The target is the His/Gly/Thr/Pro-type tRNA ligase C-terminal domain-containing protein from Negativicutes.

Target sequence: EPTVEPSVFVVALGDAAKVEAFKICQALHDEYITVEMDGQGKSMKAQLKYANKINAKYVIILGDDELVRKEAIIRFMDTSEQETVSLNTVAERITSLVKG

Starting binder sequence: SLRRRERALHRRTFRRRAFFLPAIIDAYENSEIPSELINKLLAEFNEVSKAYRRELGEILAERERRRAEGGGGDDDD

Predicted complex (target, then binder):
């Protein structure tokens, strides 16, 4: 039977980033947005390759530098453009993009 | 109804996954081996997420079958 592929993938690099990515996944699920994150500590390159393979529309990128700045990066997989947003608003921004 | 089933699945999945948050935070803040514990907890979180997407796919496929058979009526079966 067909499974639903996630619209959003979260790249989390490091333990602190994984905690924040978990919270983002829950916020997106609450908005009925399918989302996946890596739980195995793969490299950024491997995670982006996987996100592309599953045709995610948006990738959220979090690493130590982003967390220090309280930011997240949104990668638009169709154009390869990137947007930096506040960590506190990234789920709202993604929801607007998916639903808008 | 298929809509009720989807909402119930969505709510159940949210609650199942939320159960992991306190453990992940505790592992990050208090463990001597936080990466290993966080990865284990995220593996369980991911299995719930995979089950959700598979079950959602079954609901959507059934909705499509009913639409094809009945000409796009109600999904209340």
């Amino acid at each position: 039977e067909p499974t639903v592929e996630p619209s959003v993938f979260v790249v989390a690099l490091g333990d602190a980033a994984k905690v924040e990515a978990f919270k983002i996944c829950q916020a997106l699920h609450d908005e009925y947005i399918t989302v996946e994150m890596d739980g195995q500590g793969k490299s950024m390159k491997a995670q982006l390759k996987y996100a592309n393979k599953i045709n995610a529309k948006y990738v959220i990128i979090l690493g130590d530098d982003e967390l220090v700045r309280k930011e997240a990066i949104i990668r638009f997989m169709d154009t390869s453009e990137q947007e930096t947003v506040s960590l506190n608003t990234v789920a709202e921004r993604i929801t607007s993009l998916v639903k808008g | 109804s298929l809509r009720r089933r989807e909402r119930a699945l969505h709510r159940r999945t949210f609650r199942r996954r939320a159960f992991f948050l306190p453990a992940i935070i505790d592992a990050y803040e208090n463990s001597e081996i936080p990466s290993e514990l966080i990865n284990k907890l995220l593996a369980e979180f991911n299995e719930v997420s995979k089950a959700y997407r598979r079950e959602l796919g079954e609901i959507l496929a059934e909705r499509e079958r009913r639409r094809a058979e009945g000409g796009g009526g109600d999904d209340d079966d």

All structures and binding changes here are computed predictions, not measurements.

## Step 1: Ala61

Binder Ala61 grazes target Glu1. Will the modelled target be bound less tightly after p.Ala61Met?

Prediction: No, about equally tightly. Methionine reaches target Pro2, but contact with a presumably mobile chain end may be worth little. The starting design remains the template, the best so far, on which each replacement is made.

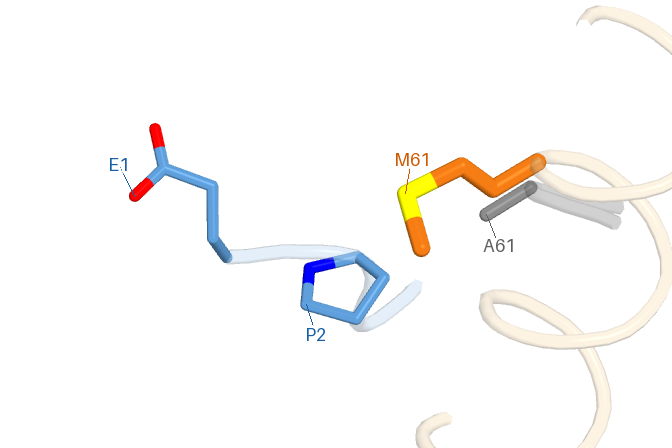
Binder p.Ala61Met, with the old side chain gray, the new one orange, and target Glu1 and Pro2 blue. Each close-up shows one of several predicted models, with close polar atoms joined by dashes; the text counts only contacts that most of the models share.

## Step 2: Phe14

Phe14, in the binder's first helix, lies against target Gln26, His29 and Asp30, its backbone hydrogen-bonded to Gln26. Would p.Phe14Lys hurt how this binder sticks to the target?

Prediction: No, it should help, actually. Lysine touches only Asp30, forming a salt bridge, and binder Arg17 loses its hydrogen bond to Gln26. A flexible, hydrophilic side chain may suit this polar patch better than a ring. Lys14 joins the template.

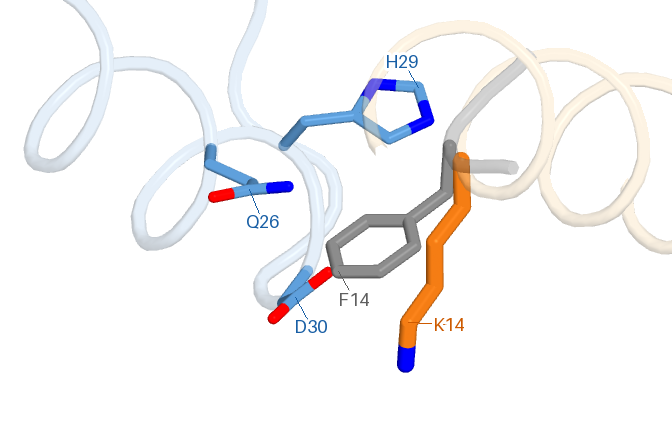
Binder p.Phe14Lys beside target Gln26, His29 and Asp30.

## Step 3: Glu6

Binder Glu6, early in the first helix, skims target Tyr32. Would p.Glu6Val make the binder better?

Prediction: Probably not; it looks unchanged. Valine and binder Leu56 meet target Pro2, perhaps offsetting a lost backbone hydrogen bond between binder Arg53 and target Val4. The template stays.

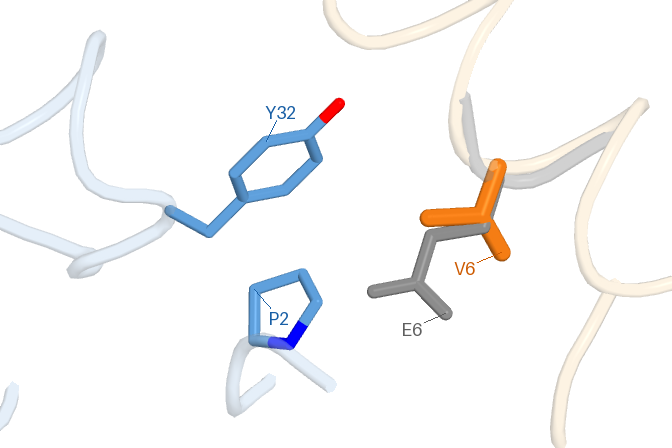
Binder p.Glu6Val with target Pro2 and Tyr32.

## Step 4: Pro34

Pro34, at the start of the binder's second helix, brushes target Asp15. Will the modelled target be bound less tightly after p.Pro34His?

Prediction: Yes, less tightly. Histidine hydrogen-bonds to Asp15, but the backbone of binder Ser35 no longer does. Proline, which is kept, may hold that backbone in position.

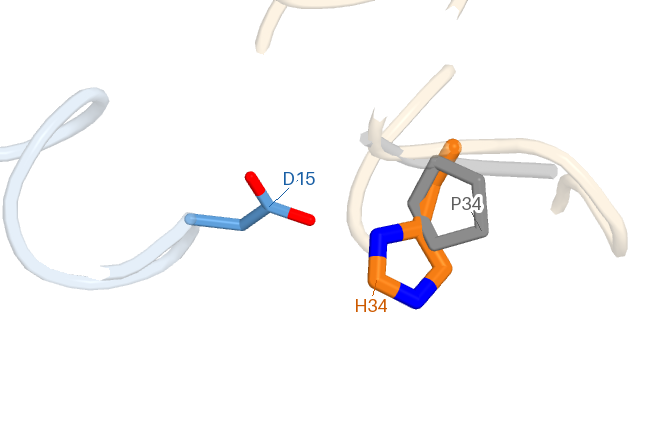
Binder p.Pro34His near target Asp15.

## Step 5: Leu21

Binder Leu21, in the first helix, rests on target Phe22, Lys23 and Gln26. Would p.Leu21Ser hurt how this binder sticks?

Prediction: Yes, it's predicted to hurt badly. Serine finds no lasting contact, the binder shifts, and its His10 loses hold of target His29. Leucine probably supplies a hydrophobic anchor that a small polar residue cannot.

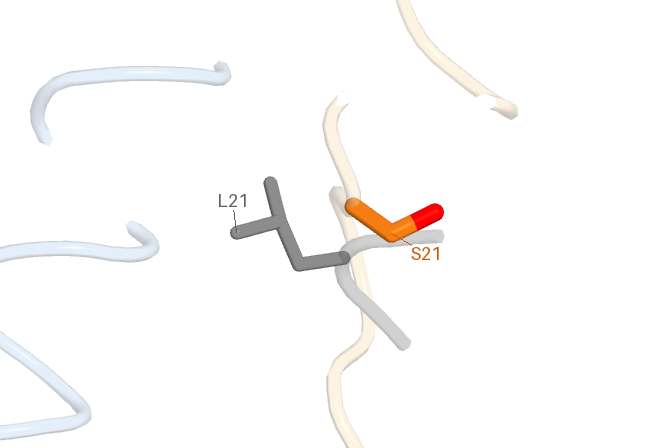
Binder p.Leu21Ser, with the old binder overlaid on the new pose.

## Step 6: Tyr28

Binder Tyr28, late in the first helix, covers target Asp15, Ala16 and Val19. Would p.Tyr28Leu make the binder better?

Prediction: Probably not; it looks far worse. Leucine misses Ala16, binder Ser35 loses its backbone bond to Asp15, and binder Ile38 leaves target Lys18. The broad ring may be needed to seat this end of the binder.

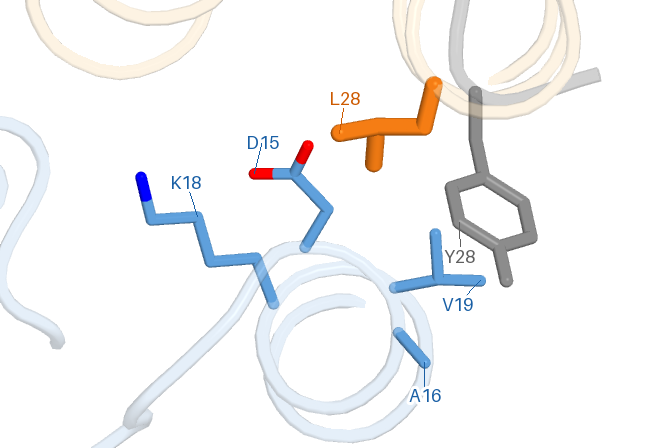
Binder p.Tyr28Leu with target Asp15, Ala16, Lys18 and Val19.

## Step 7: Pro34

The template's Pro34 has only glancing contact with target Asp15. Will the modelled target be bound less tightly after p.Pro34Phe?

Prediction: Yes, much less tightly. Phenylalanine leans on Asp15, but binder Ser35 again loses its backbone bond there, and new contacts elsewhere do not compensate. Proline's rigidity seems more useful than added bulk.

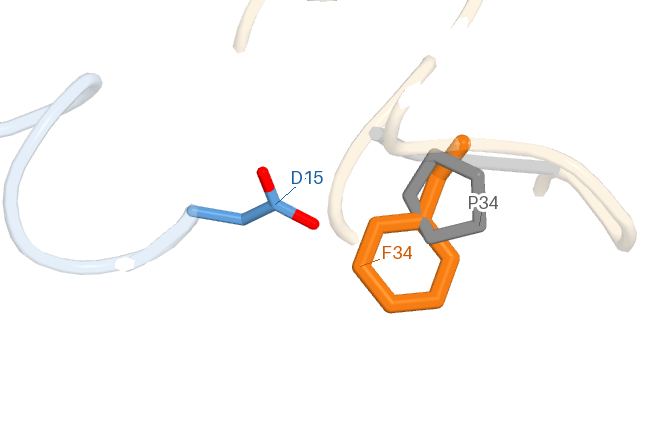
Binder p.Pro34Phe beside target Asp15.

## Step 8: Arg54

Binder Arg54, in the second helix, just reaches target Thr3. Would p.Arg54Tyr hurt how this binder sticks?

Prediction: No, likely no real effect. Tyrosine only skims target Glu1 and Thr3, suggesting that this position is peripheral. The template keeps arginine.

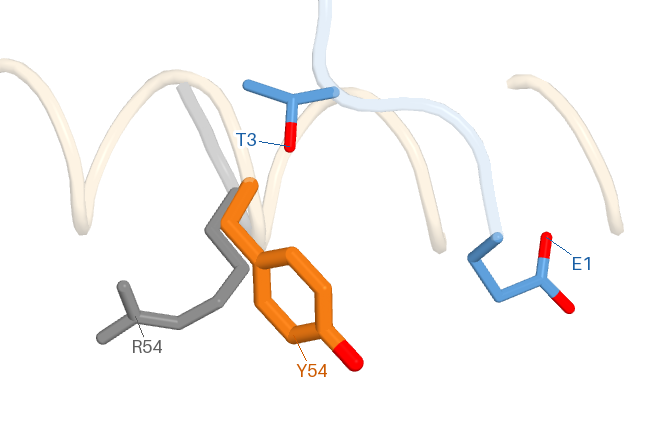
Binder p.Arg54Tyr near target Glu1 and Thr3.

## Step 9: Lys14

The template's Lys14 forms a salt bridge with target Asp30. Would p.Lys14His make the binder better?

Prediction: Probably not; it looks worse. Histidine offers Asp30 a hydrogen bond instead, and binder Arg17 regains its bond to target Gln26. As with phenylalanine, a stiff ring may fit less comfortably than a flexible chain.

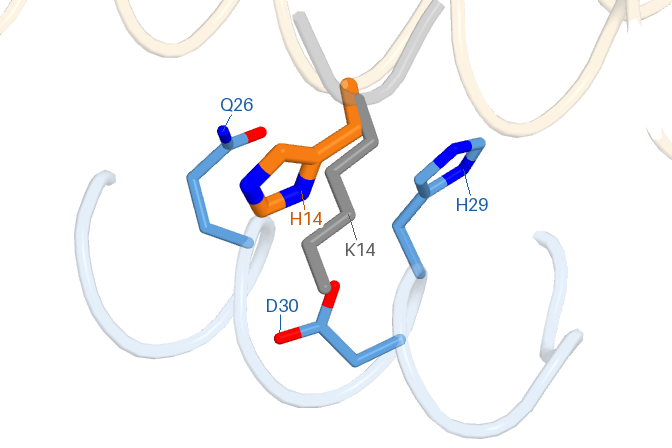
Binder p.Lys14His with target Gln26, His29 and Asp30.

## Step 10: Ile24

Binder Ile24, in the first helix, sits against target Val19 and Phe22. Will the modelled target be bound less tightly after p.Ile24Ala?

Prediction: No, about equally tightly. Alanine keeps Phe22 but loses Val19, while binder Phe45 gains target Cys25 and Met37. A small nonpolar residue apparently suffices, though the template retains isoleucine.

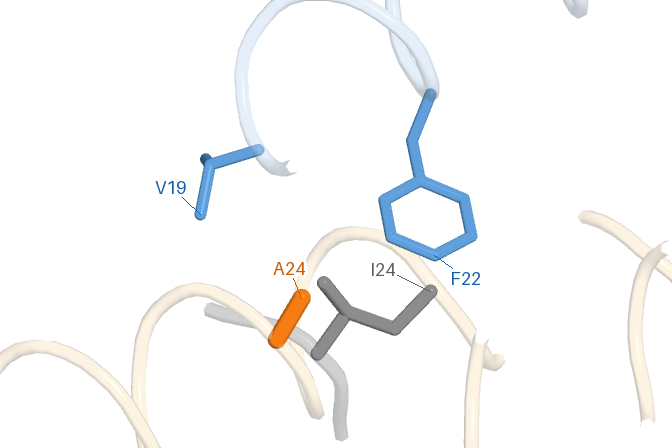
Binder p.Ile24Ala beside target Val19 and Phe22.

## Step 11: Leu21

Binder Leu21 contacts target Phe22, Lys23 and Gln26. Would p.Leu21Met hurt how this binder sticks?

Prediction: Yes, it's predicted to hurt. Methionine holds Phe22 and Lys23 but not Gln26, and binder Ile24 slips off target Val19. Leucine's branched shape seems to matter along with its hydrophobicity.

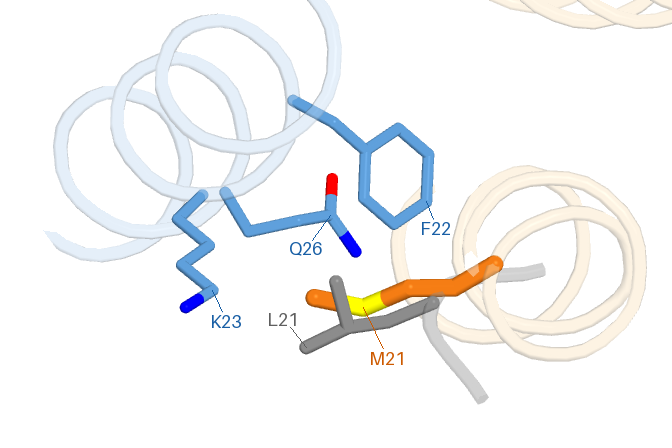
Binder p.Leu21Met with target Phe22, Lys23 and Gln26.

## Step 12: Asn46

Binder Asn46, in the second helix, lightly touches target Met37 and Gly39. Would p.Asn46Gln make the binder better?

Prediction: Probably not; it looks unchanged. The longer amide hydrogen-bonds to target Glu36, Gln40 and the Gly39 backbone. Binder Leu21 and Leu42 lose target Lys23 and Gly39 respectively, possibly cancelling the gain. Asparagine stays.

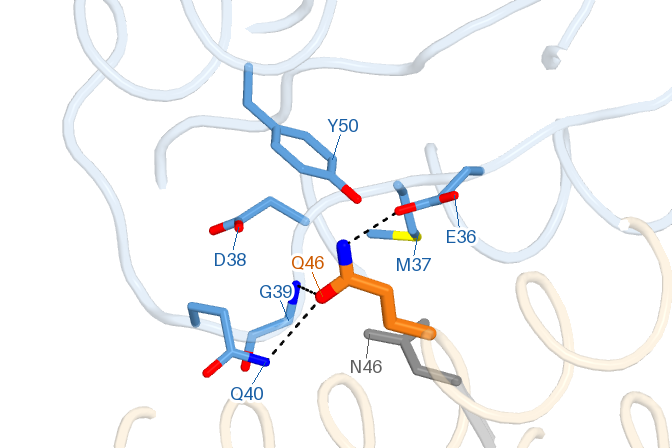
Binder p.Asn46Gln beside the target stretch from Glu36 to Gln40.

## Step 13: Tyr52

Binder Tyr52, in the second helix, leans on target His29. Will the modelled target be bound less tightly after p.Tyr52Ser?

Prediction: Yes, far less tightly. Serine makes no stable contact, and distant binder residues Leu21, Ile24 and Ser35 lose interactions too. The ring against His29 may steady the whole interface.

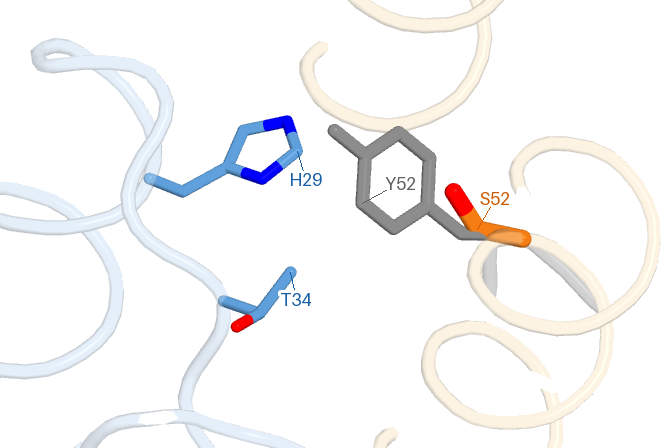
Binder p.Tyr52Ser near target His29 and Thr34.

## Step 14: Ile24

The template's Ile24 touches target Val19 and Phe22. Would p.Ile24Lys hurt how this binder sticks?

Prediction: Yes, it's predicted to hurt severely. Lysine fails to settle on the target, and binder Phe20, Leu21 and Tyr28 each lose some packing. This hydrophobic patch accepts alanine but probably cannot bury a long, charged side chain.

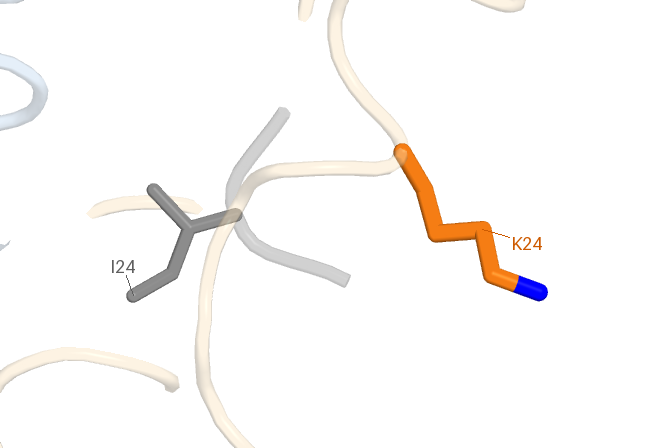
Binder p.Ile24Lys, with the old binder superimposed on the new pose.

## Step 15: Tyr52

The ring of binder Tyr52 meets target His29. Would p.Tyr52Met make the binder better?

Prediction: Probably not; it looks much worse. The complex cannot be modelled reliably, so contacts offer no explanation. Together with serine's result, this hints that the position needs tyrosine's ring.

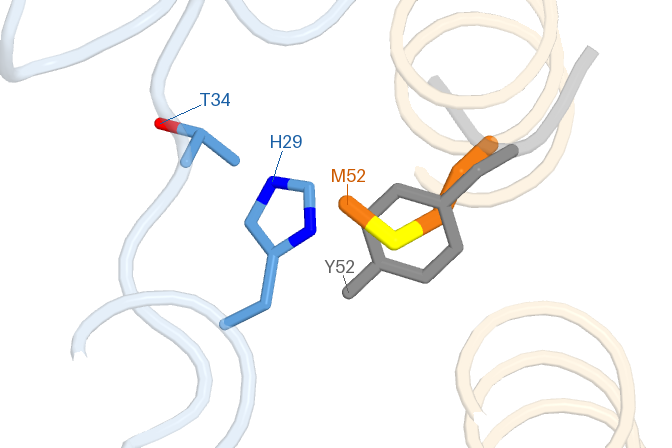
Binder p.Tyr52Met with target His29 and Thr34.

## Step 16: Arg17

Binder Arg17, midway along the first helix, rests against target His29. Will the modelled target be bound less tightly after p.Arg17Ile?

Prediction: No, more tightly. Isoleucine keeps His29 and adds target Phe22 and Gln26. Binder Phe45 gains target Cys25 and Met37, and binder Ser49 hydrogen-bonds to the backbone of target Val35. A compact nonpolar residue probably extends the hydrophobic core and lets both helices settle. Ile17 joins the template.

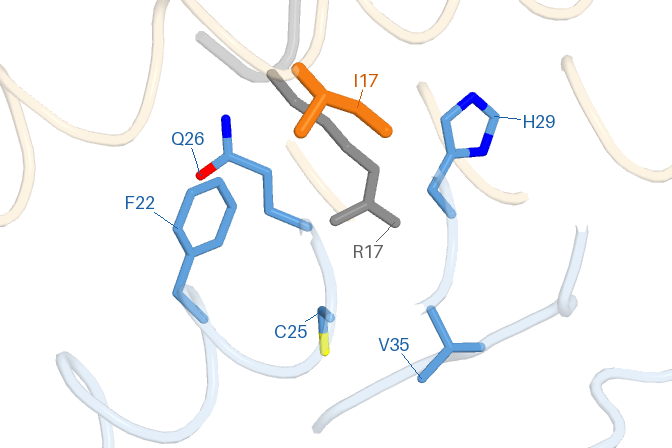
Binder p.Arg17Ile among target Phe22, Cys25, Gln26, His29 and Val35.

## Step 17: Lys50

Binder Lys50, in the second helix, grazes target Glu36. Would p.Lys50Arg hurt how this binder sticks?

Prediction: No, likely no real effect. Arginine forms a salt bridge with Glu36, which may add little because binder Arg53 already pairs with that acid. Lysine stays.

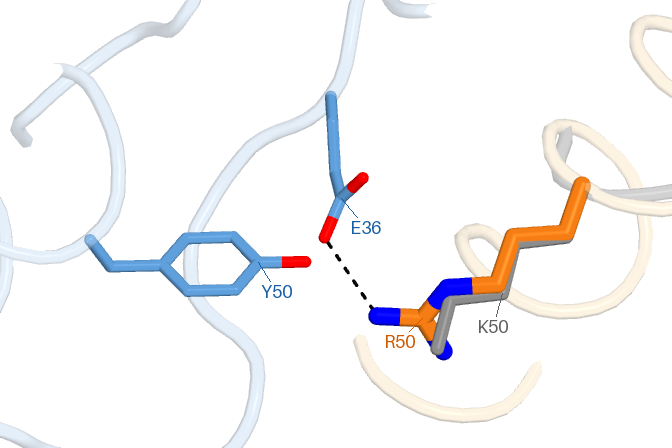
Binder p.Lys50Arg near target Glu36 and Tyr50.

## Step 18: Lys14

Binder Lys14 still pairs with target Asp30. Would p.Lys14Glu make the binder better?

Prediction: Probably not; it looks unchanged. Glutamate puts a like charge near Asp30, but lies against target His29 and hydrogen-bonds to it through its own backbone. The salt bridge thus seems dispensable in this template, which nonetheless keeps lysine.

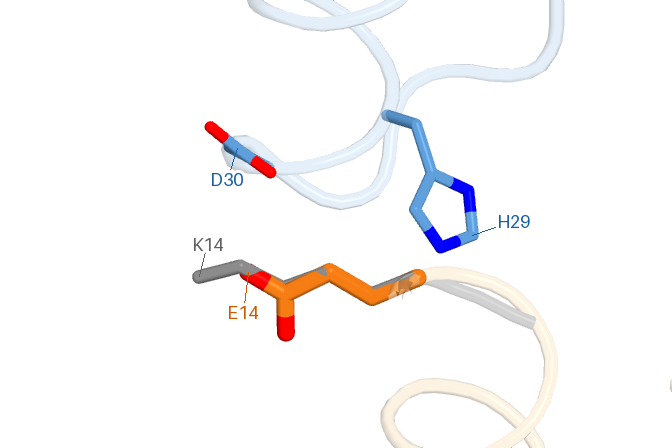
Binder p.Lys14Glu beside target His29 and Asp30.

## What this target wants

The best design overall carries p.Phe14Lys/p.Arg17Ile. It is predicted to bind better than the start, with a confidently modelled interface.

Final binder sequence: SLRRRERALHRRTKRRIAFFLPAIIDAYENSEIPSELINKLLAEFNEVSKAYRRELGEILAERERRRAEGGGGDDDD

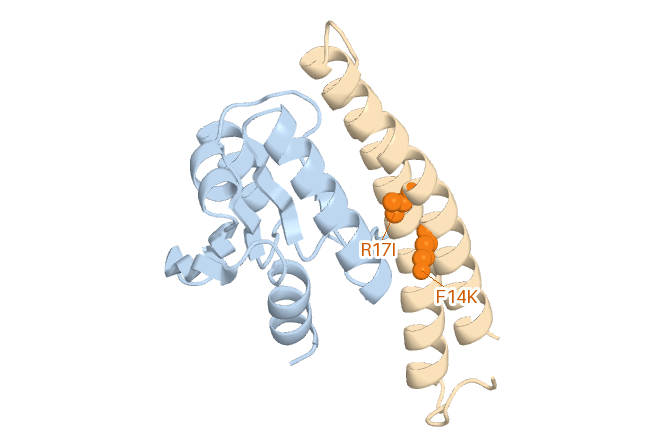
The final complex, with the target pale blue, the binder pale orange and p.Phe14Lys/p.Arg17Ile as orange spheres.

The predictions favor a nonpolar binder face over target Val19, Phe22, Cys25 and Met37. On the binder, that means isoleucine at 17, leucine at 21 and isoleucine or alanine at 24, supported by Phe20, Leu42 and Phe45, which go untested. Binder Tyr28 and Tyr52 appear to brace this core from either side, while Pro34 seems to position Ser35 against target Asp15. At binder position 14, flexible side chains of either charge look preferable to rings.

The predictions argue against shrinking or reshaping binder Leu21, putting lysine at 24, trading either tyrosine for a nonaromatic residue, or replacing Pro34 with an aromatic one. Extra contacts at binder positions 6, 46, 50 and 61 bring no clear computed gain.